Designing a minibinder against a bacterial HicB-like antitoxin

The surface this binder covers is made of a few β-strands, the loops beside them and one face of a neighboring helix. It offers an exposed phenylalanine, a tyrosine and several aliphatic side chains, with polar and charged groups around them. The target is a bacterial protein containing a HicB-like antitoxin domain, and the binder is a helical miniprotein of 72 residues.

Target sequence: MPTRYRYTIEIIPEEDGIGYYAVVPSLPGCFSQGKTIEEAKKNIKEAIALHIKSLKKAGEPIPSESAEAYKTVIEVAA

Starting binder: SRIEKIKRIKSYLEKRPAMLPSVELVVEFEIKNGKEPKSEEEYLEVFLKVARKYPKKGSLPEEVERLVEEVN

The two are predicted to dock like this:
Amino acid sequence: MPTRYRYTIEIIPEEDGIGYYAVVPSLPGCFSQGKTIEEAKKNIKEAIALHIKSLKKAGEPIPSESAEAYKTVIEVAA
Amino acid sequence: SRIEKIKRIKSYLEKRPAMLPSVELVVEFEIKNGKEPKSEEEYLEVFLKVARKYPKKGSLPEEVERLVEEVN
């Protein structure tokens, strides 16, 4: 069964007003872009998977947002 | 040279391989939504454009930011 990882992402409109970018605060250097919020979410999932694969290949630890504390992601419509 | 400086940035990111995949994915996104590069030099310019966004996004080590700034 593959290991599942959970990360908080931040999706921010681009400064030029065209599209969005996403970053993962717990994974330095992991980011993506998209024309829409949904596309940025799809792309950041791919970026996270590749980031984790690269960490495993390099033998580096994979950051975790919580091993013992409850954390969740809350979506707020505005 | 400009191109060699860009290649050094790429080599630095290859030493930290977890960072290279995100840069490459965004480069592929830019190419798909723009003009396809016709040479390695044009490809590396797209790479530099993407790498310059890293410090503004708060994702990169200060060394990468410094290397990017050295490219004129």

All structures and binding changes described here are computed predictions, with nothing measured at the bench.

In the starting model, the binder's second helix runs from target His51 and Leu55, across Phe31, to Lys35. Its third helix and the following loop touch target Tyr21, Gly29 and Phe31. Each round makes substitutions in the reference, meaning the best design so far, and they are carried forward only if they improve on it. Substitutions always refer to binder positions.

1. F29N+Y54F changes binder Phe29, which lies against target Gln33, Gly34 and Glu39, and binder Tyr54, which rests on target Phe31. The pair is predicted to stabilize the complex and becomes the reference. The binder shifts, leaving Asn29 just grazing target Gln33, while Phe54 meets both Tyr21 and Phe31 of the target. A polar residue may suit the polar rim, and a plain ring the aromatic patch, but their contributions cannot be separated.

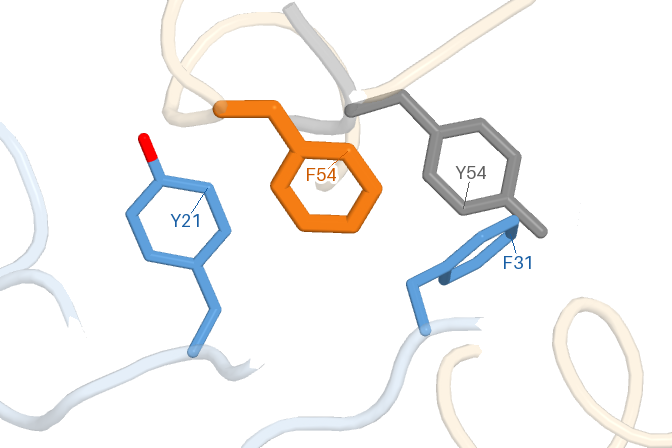
Y54F beside target Tyr21 and Phe31, with the old binder laid onto the new pose, the old side chain gray, the new one orange and target residues blue. Throughout, dashed lines are the polar contacts of just the one model drawn; the text counts only contacts that most of the models share.

2. P21I replaces a second-helix proline that sits against target Leu50. The prediction is a more stable complex, so Ile21 is kept. It touches the same leucine, but the pose adjusts: binder Ser22 regains a hydrogen bond to the backbone of target Gly29, and binder Val23 returns to target Phe31. Isoleucine probably offers more hydrophobic surface and may also let the helix settle differently.

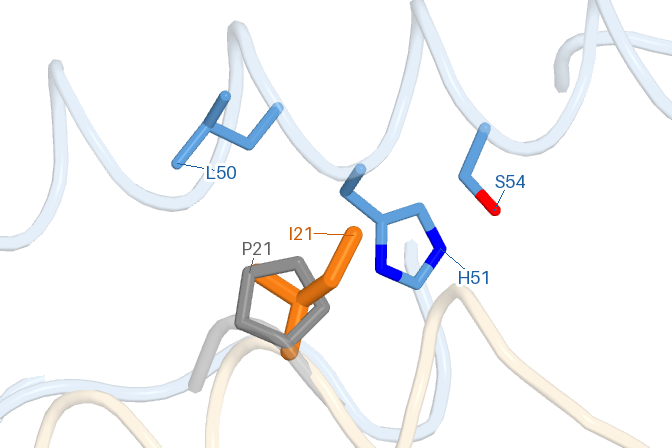
P21I with target Leu50, His51 and Ser54.

3. M19L+V50T alters binder Met19, which covers target Pro28 and Gly29, and binder Val50, at the very edge of target Phe31. Together they are predicted to destabilize the complex severely, and the reference stands. The binder can no longer be placed reliably, so there are no new contacts to interpret and either substitution could be responsible.

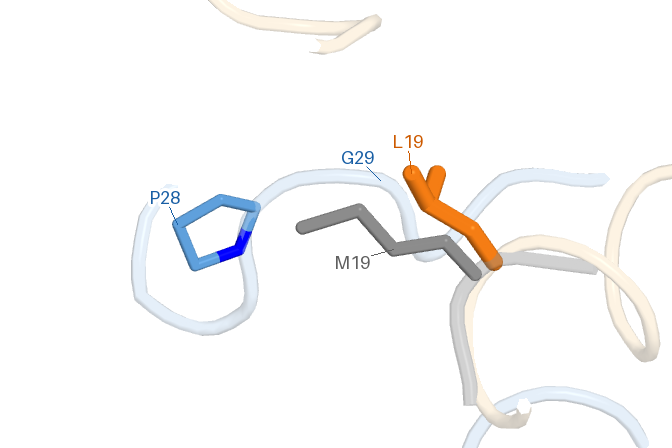
M19L with target Pro28 and Gly29.

4. E41K+S59E changes binder Glu41, which has no lasting target contact, and binder Ser59, a loop residue that touches target Phe31 and forms a backbone-to-backbone hydrogen bond with target Gly29. This round is predicted to destabilize the complex and is dropped. Glu59 keeps the backbone bond and reaches target Val23 in place of Phe31, while binder Lys53 and Lys57 lose their respective contacts with target Gln33 and Tyr21. A carboxylate beside hydrophobic side chains is a plausible cost.

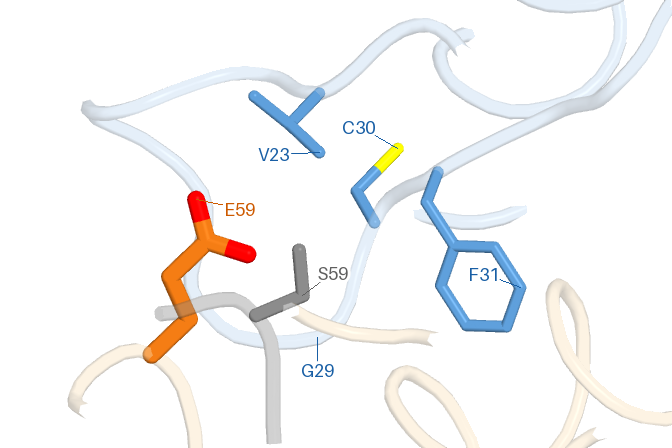
S59E with target Val23, Gly29, Cys30 and Phe31.

5. P17A+A18P moves a proline one step along the second helix. Binder Pro17 only brushes target Ser54, whereas binder Ala18 nestles against target His51 and Leu55 and hydrogen bonds through its backbone to His51 and Ser54. A large destabilization is predicted, and neither substitution is kept. No dependable pose emerges, so contacts cannot explain the loss, although moving a proline could reshape the start of the helix.

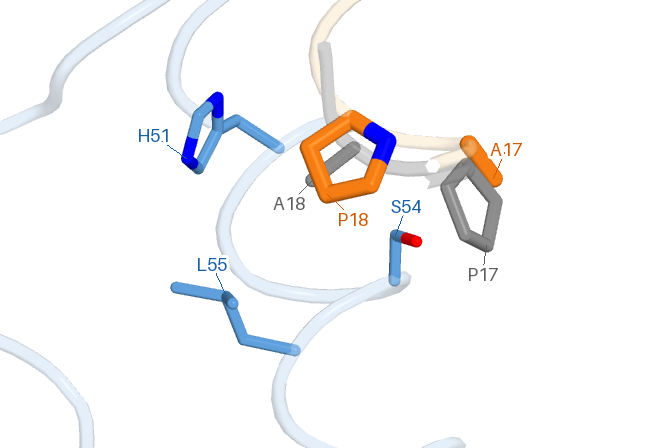
P17A+A18P with target His51, Ser54 and Leu55.

6. K10L+S59E combines a change at binder Lys10, which makes no steady contact from the first helix, with the same replacement of Ser59 beside target Gly29 and Phe31. The complex is predicted to be less stable, and the reference is unchanged. Glu59 now lies on target Pro28 without the backbone bond, and binder Glu30 and Lys53 both let go of target Gln33. Suspicion falls on the glutamate shared with round 4.

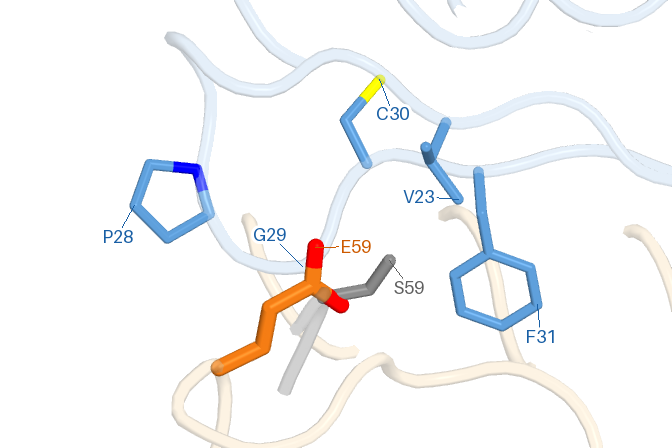
S59E with target Val23, Pro28, Gly29, Cys30 and Phe31.

7. A18P alone replaces the alanine that contacts target His51, Ser54 and Leu55. It is predicted to destabilize the complex, though less than the pair in round 5, and is set aside. Pro18 touches the same residues and retains the backbone hydrogen bond to His51, but not the one to Ser54. So small a change in contacts does not establish a cause.

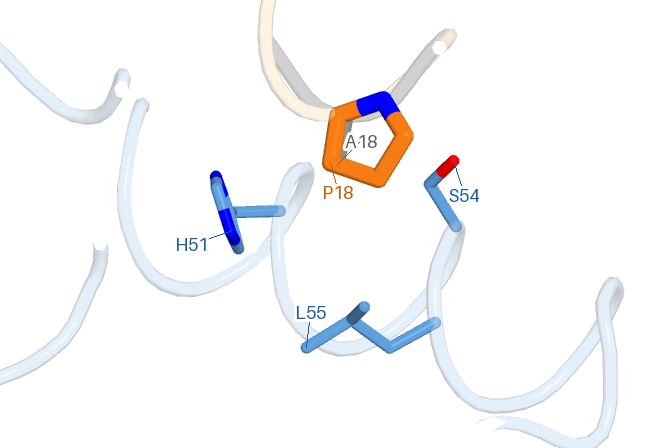
A18P with target His51, Ser54 and Leu55.

8. S59E by itself changes the serine that touches target Phe31 and pairs with the backbone of Gly29. The model predicts destabilization, so serine stays. Glu59 hardly reaches target Gly29, and binder Lys53 and Lys57 again lose their contacts with target Gln33 and Tyr21. This substitution is therefore enough to account for the direction of rounds 4 and 6, probably because its charge suits this largely nonpolar patch poorly.

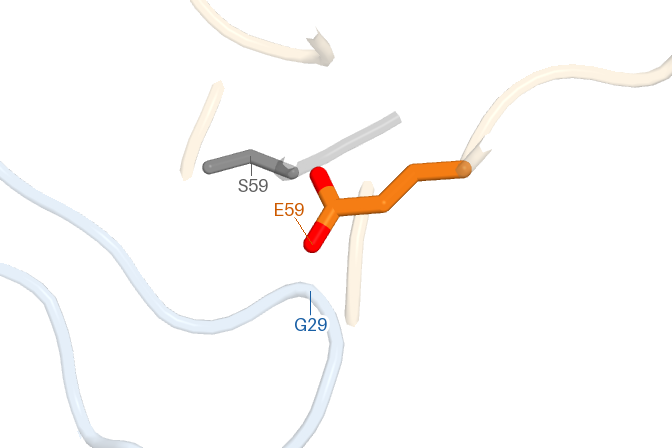
S59E near target Gly29, with the old binder laid onto the new pose.

9. F54K puts lysine in place of the binder ring that lies against target Tyr21 and Phe31. The substitution is predicted to destabilize the complex and is not retained. Lys54 finds no steady partner, and binder Glu30 and Lys53 lose their hydrogen bonds to target Gln33. Binder Pro55 picks up contact with target Tyr21, which apparently does not make up for the missing aromatic packing.

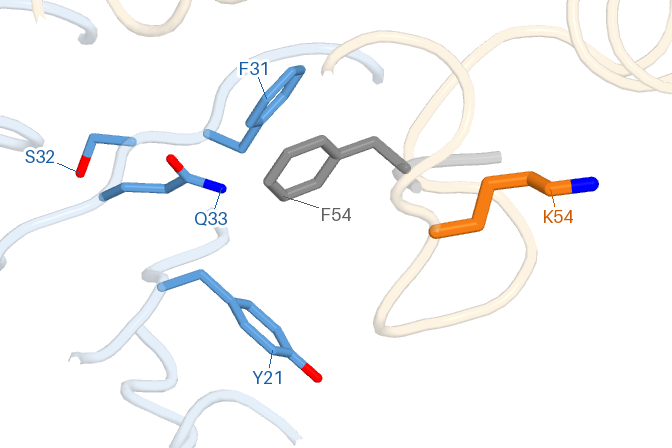
F54K with target Tyr21, Phe31, Ser32 and Gln33.

10. E30N exchanges a binder glutamate that hydrogen bonds to target Gln33 for asparagine. Predicted stability falls, and Glu30 remains. Asn30 makes only glancing contact with the glutamine, and binder Lys53 also loses its bond to it. The shorter, neutral side chain probably cannot maintain this polar network.

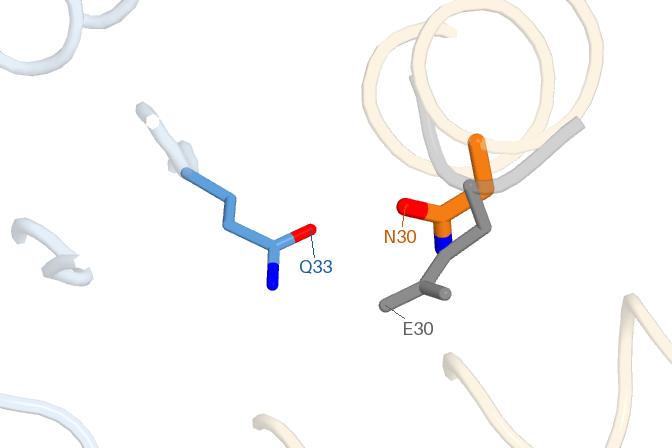
E30N with target Gln33.

11. P55V replaces a third-helix proline that has no persistent target contact in the reference. It is predicted to stabilize the complex greatly, giving a new reference. Val55 has no persistent contact either, so the interface contacts do not explain the gain. One possibility is that restoring a backbone NH regularizes the helix that presents binder Lys53, Phe54 and Lys57.

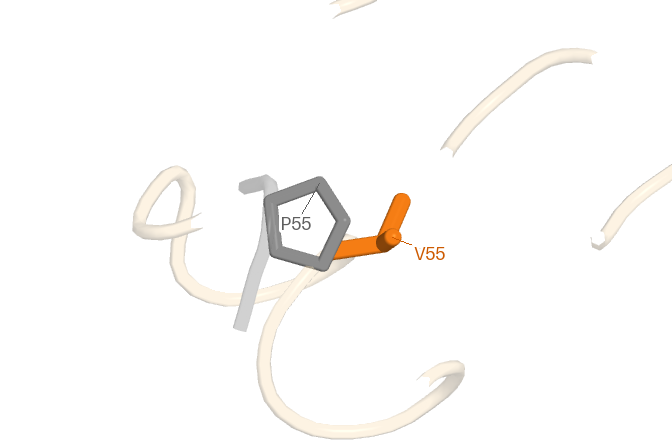
P55V, with no target residue close enough to be drawn.

12. P17L+L25R changes binder Pro17, at the fringe of target Ser54, and binder Leu25, which sits on Ala47 and Leu50 of the target helix. The predicted result is a much less stable complex, and both are discarded. Leu17 remains peripheral, while Arg25 still touches target Leu50 and forms a salt bridge with Glu46. Elsewhere, the salt bridge from binder Lys57 to target Glu14 disappears. Placing a charge on a hydrophobic seat may cost more than the new ion pair returns, though P17L could contribute.

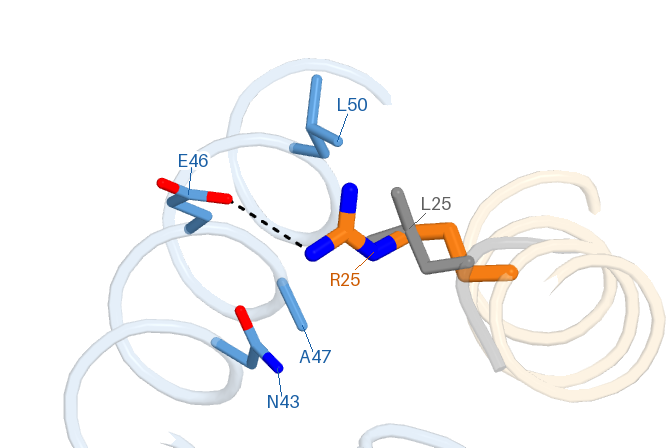
L25R with target Asn43, Glu46, Ala47 and Leu50.

13. F54L+K56F replaces binder Phe54, on target Tyr21 and Phe31, and binder Lys56, which just reaches target Glu15. This pair is predicted to destabilize the complex strongly and goes no further. The binder adopts a different pose, with Leu54 on target Gly29 and Phe56 lacking a steady partner. The ring at position 54 may help set the docking geometry, but this round does not isolate it.

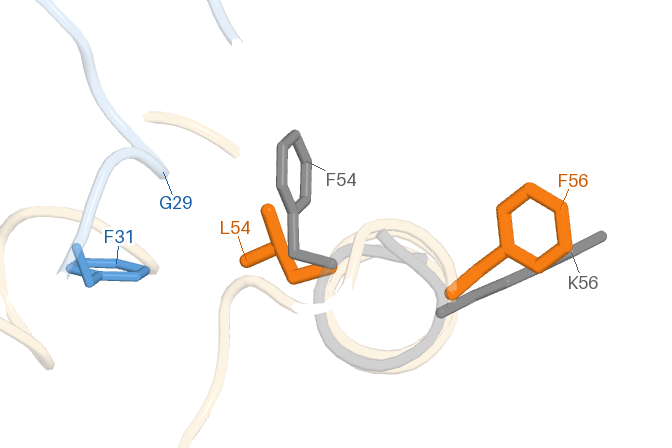
F54L+K56F with target Gly29 and Phe31, the old binder laid onto the new pose.

14. S59M returns to the loop serine that contacts target Phe31 and bonds to the backbone of Gly29. Methionine is predicted to stabilize the complex and joins the reference. Met59 spans target Val23 and Phe31, and the backbone bond is gone. That bond thus seems dispensable, and the contrast with glutamate suggests that a long side chain helps here when it is nonpolar.

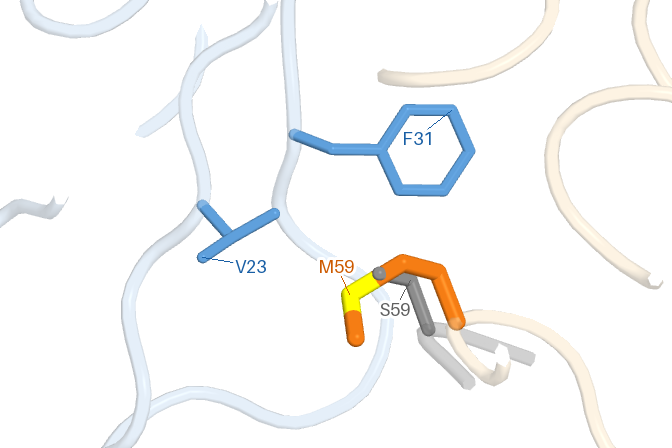
S59M with target Val23 and Phe31.

15. N33W+F54Q changes binder Asn33, which leans on target Lys35, along with binder Phe54 on target Tyr21 and Phe31. Predicted stability drops sharply, so the reference holds. Trp33 covers target Gly34 and Lys35, while Gln54 keeps target Phe31 but loses Tyr21. The result fits a preference for phenylalanine at position 54, although the bulky tryptophan may share the blame.

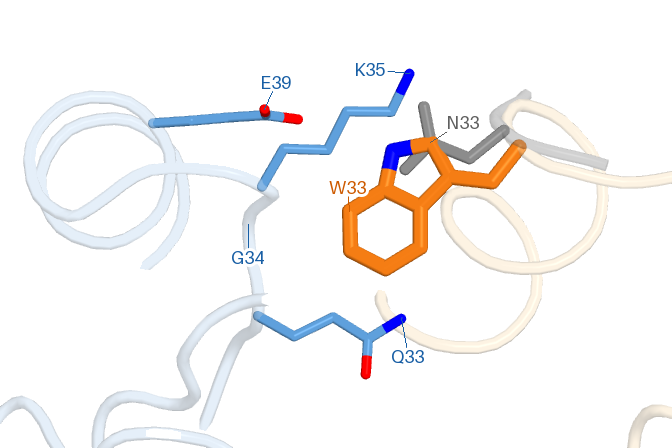
N33W with target Gln33, Gly34, Lys35 and Glu39.

16. E30Y puts tyrosine where binder Glu30 hydrogen bonds to target Gln33. It is predicted to destabilize the complex and is left behind. Tyr30 lies against the glutamine without that bond, and binder Lys53 loses its bond to the same residue. As with asparagine, the likely lesson is that contact alone does not replace a well-placed carboxylate.

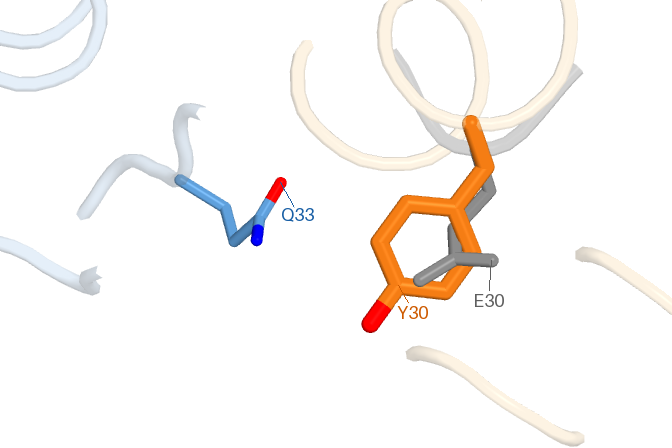
E30Y with target Gln33.

17. M19F+L60I alters binder Met19, on target Gly29, and binder Leu60, on target Phe31. The computed effect is destabilizing, and neither is adopted. Phe19 covers target Pro28 as well as Gly29, Ile60 still meets target Phe31, and binder Asn29 packs less against target Gln33. These similar contacts offer no clear explanation.

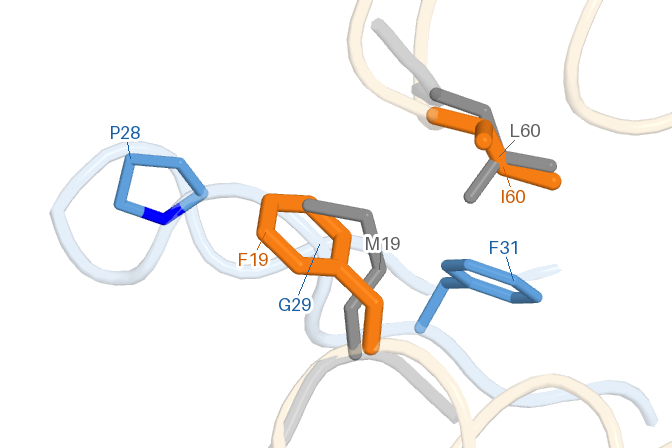
M19F+L60I with target Pro28, Gly29 and Phe31.

18. A18P is now made in a reference carrying Val55 and Met59, where binder Ala18 still touches target His51 and Leu55 and bonds to His51 and Ser54. Predicted stability is essentially unchanged, so alanine stays. Pro18 rests against all of these target residues without the backbone hydrogen bonds. Comparison with round 7 suggests that those bonds are not decisive and that the cost of proline depends on the rest of the binder.

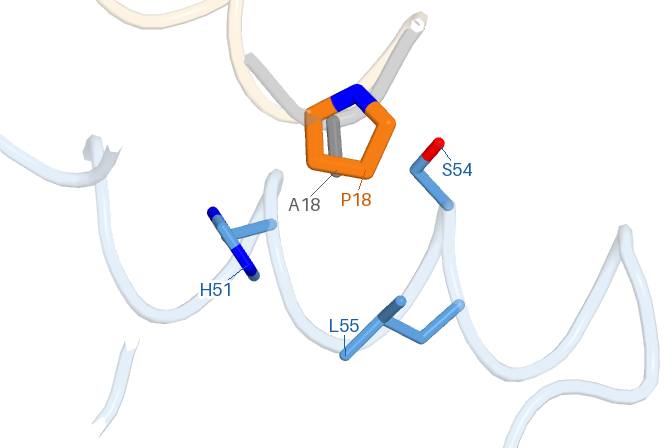
A18P beside target His51, Ser54 and Leu55.

19. L25N+V26L changes binder Leu25, on target Glu46, Ala47 and Leu50, and binder Val26, on target Phe31, Ser32 and Gln33. The pair is predicted to destabilize the complex heavily and is rejected. The model finds no trustworthy binding arrangement. Lost hydrophobic surface at position 25 would agree with round 12, but crowding by the larger residue at 26 is also possible.

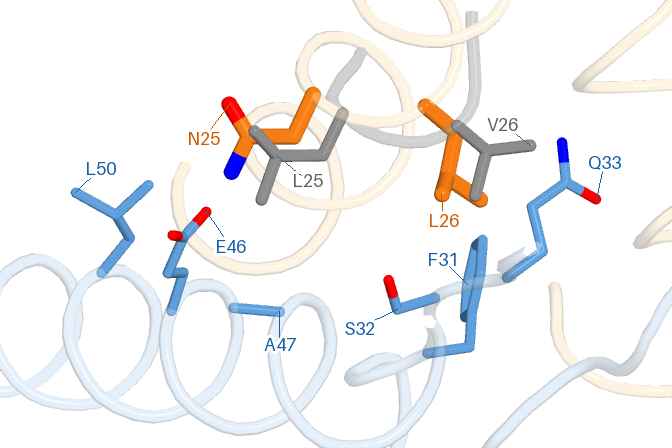
L25N+V26L with target Phe31, Ser32, Gln33, Glu46, Ala47 and Leu50.

The best design overall is the reference from round 14, carrying P21I+F29N+Y54F+P55V+S59M. It is predicted to form a far more stable complex than the starting binder, and its interface is modelled with confidence.

Final binder: SRIEKIKRIKSYLEKRPAMLISVELVVENEIKNGKEPKSEEEYLEVFLKVARKFVKKGMLPEEVERLVEEVN

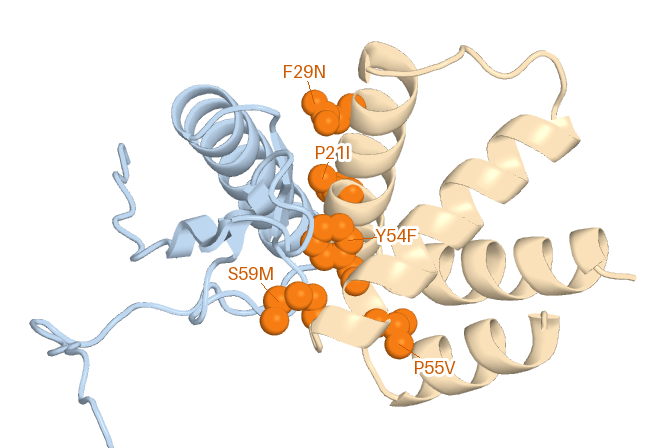
The whole final complex, with the target pale blue, the binder pale orange and side chains that differ from the start as orange spheres.

The predictions favor a binder that surrounds target Phe31 with nonpolar side chains, here Val23, Val26, Phe54, Met59 and Leu60. Phenylalanine at binder position 54 also reaches target Tyr21, and methionine at 59 extends the cover to target Val23. Within this patch, the small binder Ser22 hydrogen bonds to the backbone of target Gly29 and Phe31. The target helix takes aliphatic partners, with binder Ile21 and Leu25 on target Leu50, and binder Ala18 against target His51 and Leu55.

At the rim, the models favor polar side chains with the reach to form hydrogen bonds. Binder Asn29, Glu30 and Lys53 converge on target Gln33, Asn29 also bonds to target Glu39, and binder Lys53 and Lys57 form salt bridges with target Glu14. Within the binder's helices, isoleucine at 21 and valine at 55 are preferred to proline, even though Val55 makes no steady target contact.

The predictions argue against glutamate at binder position 59, lysine at 54, and asparagine or tyrosine at 30, and they show no benefit from proline at 18. Leucine or glutamine at 54 and polar or charged residues at 25 also look worth avoiding, although that evidence comes only from paired substitutions.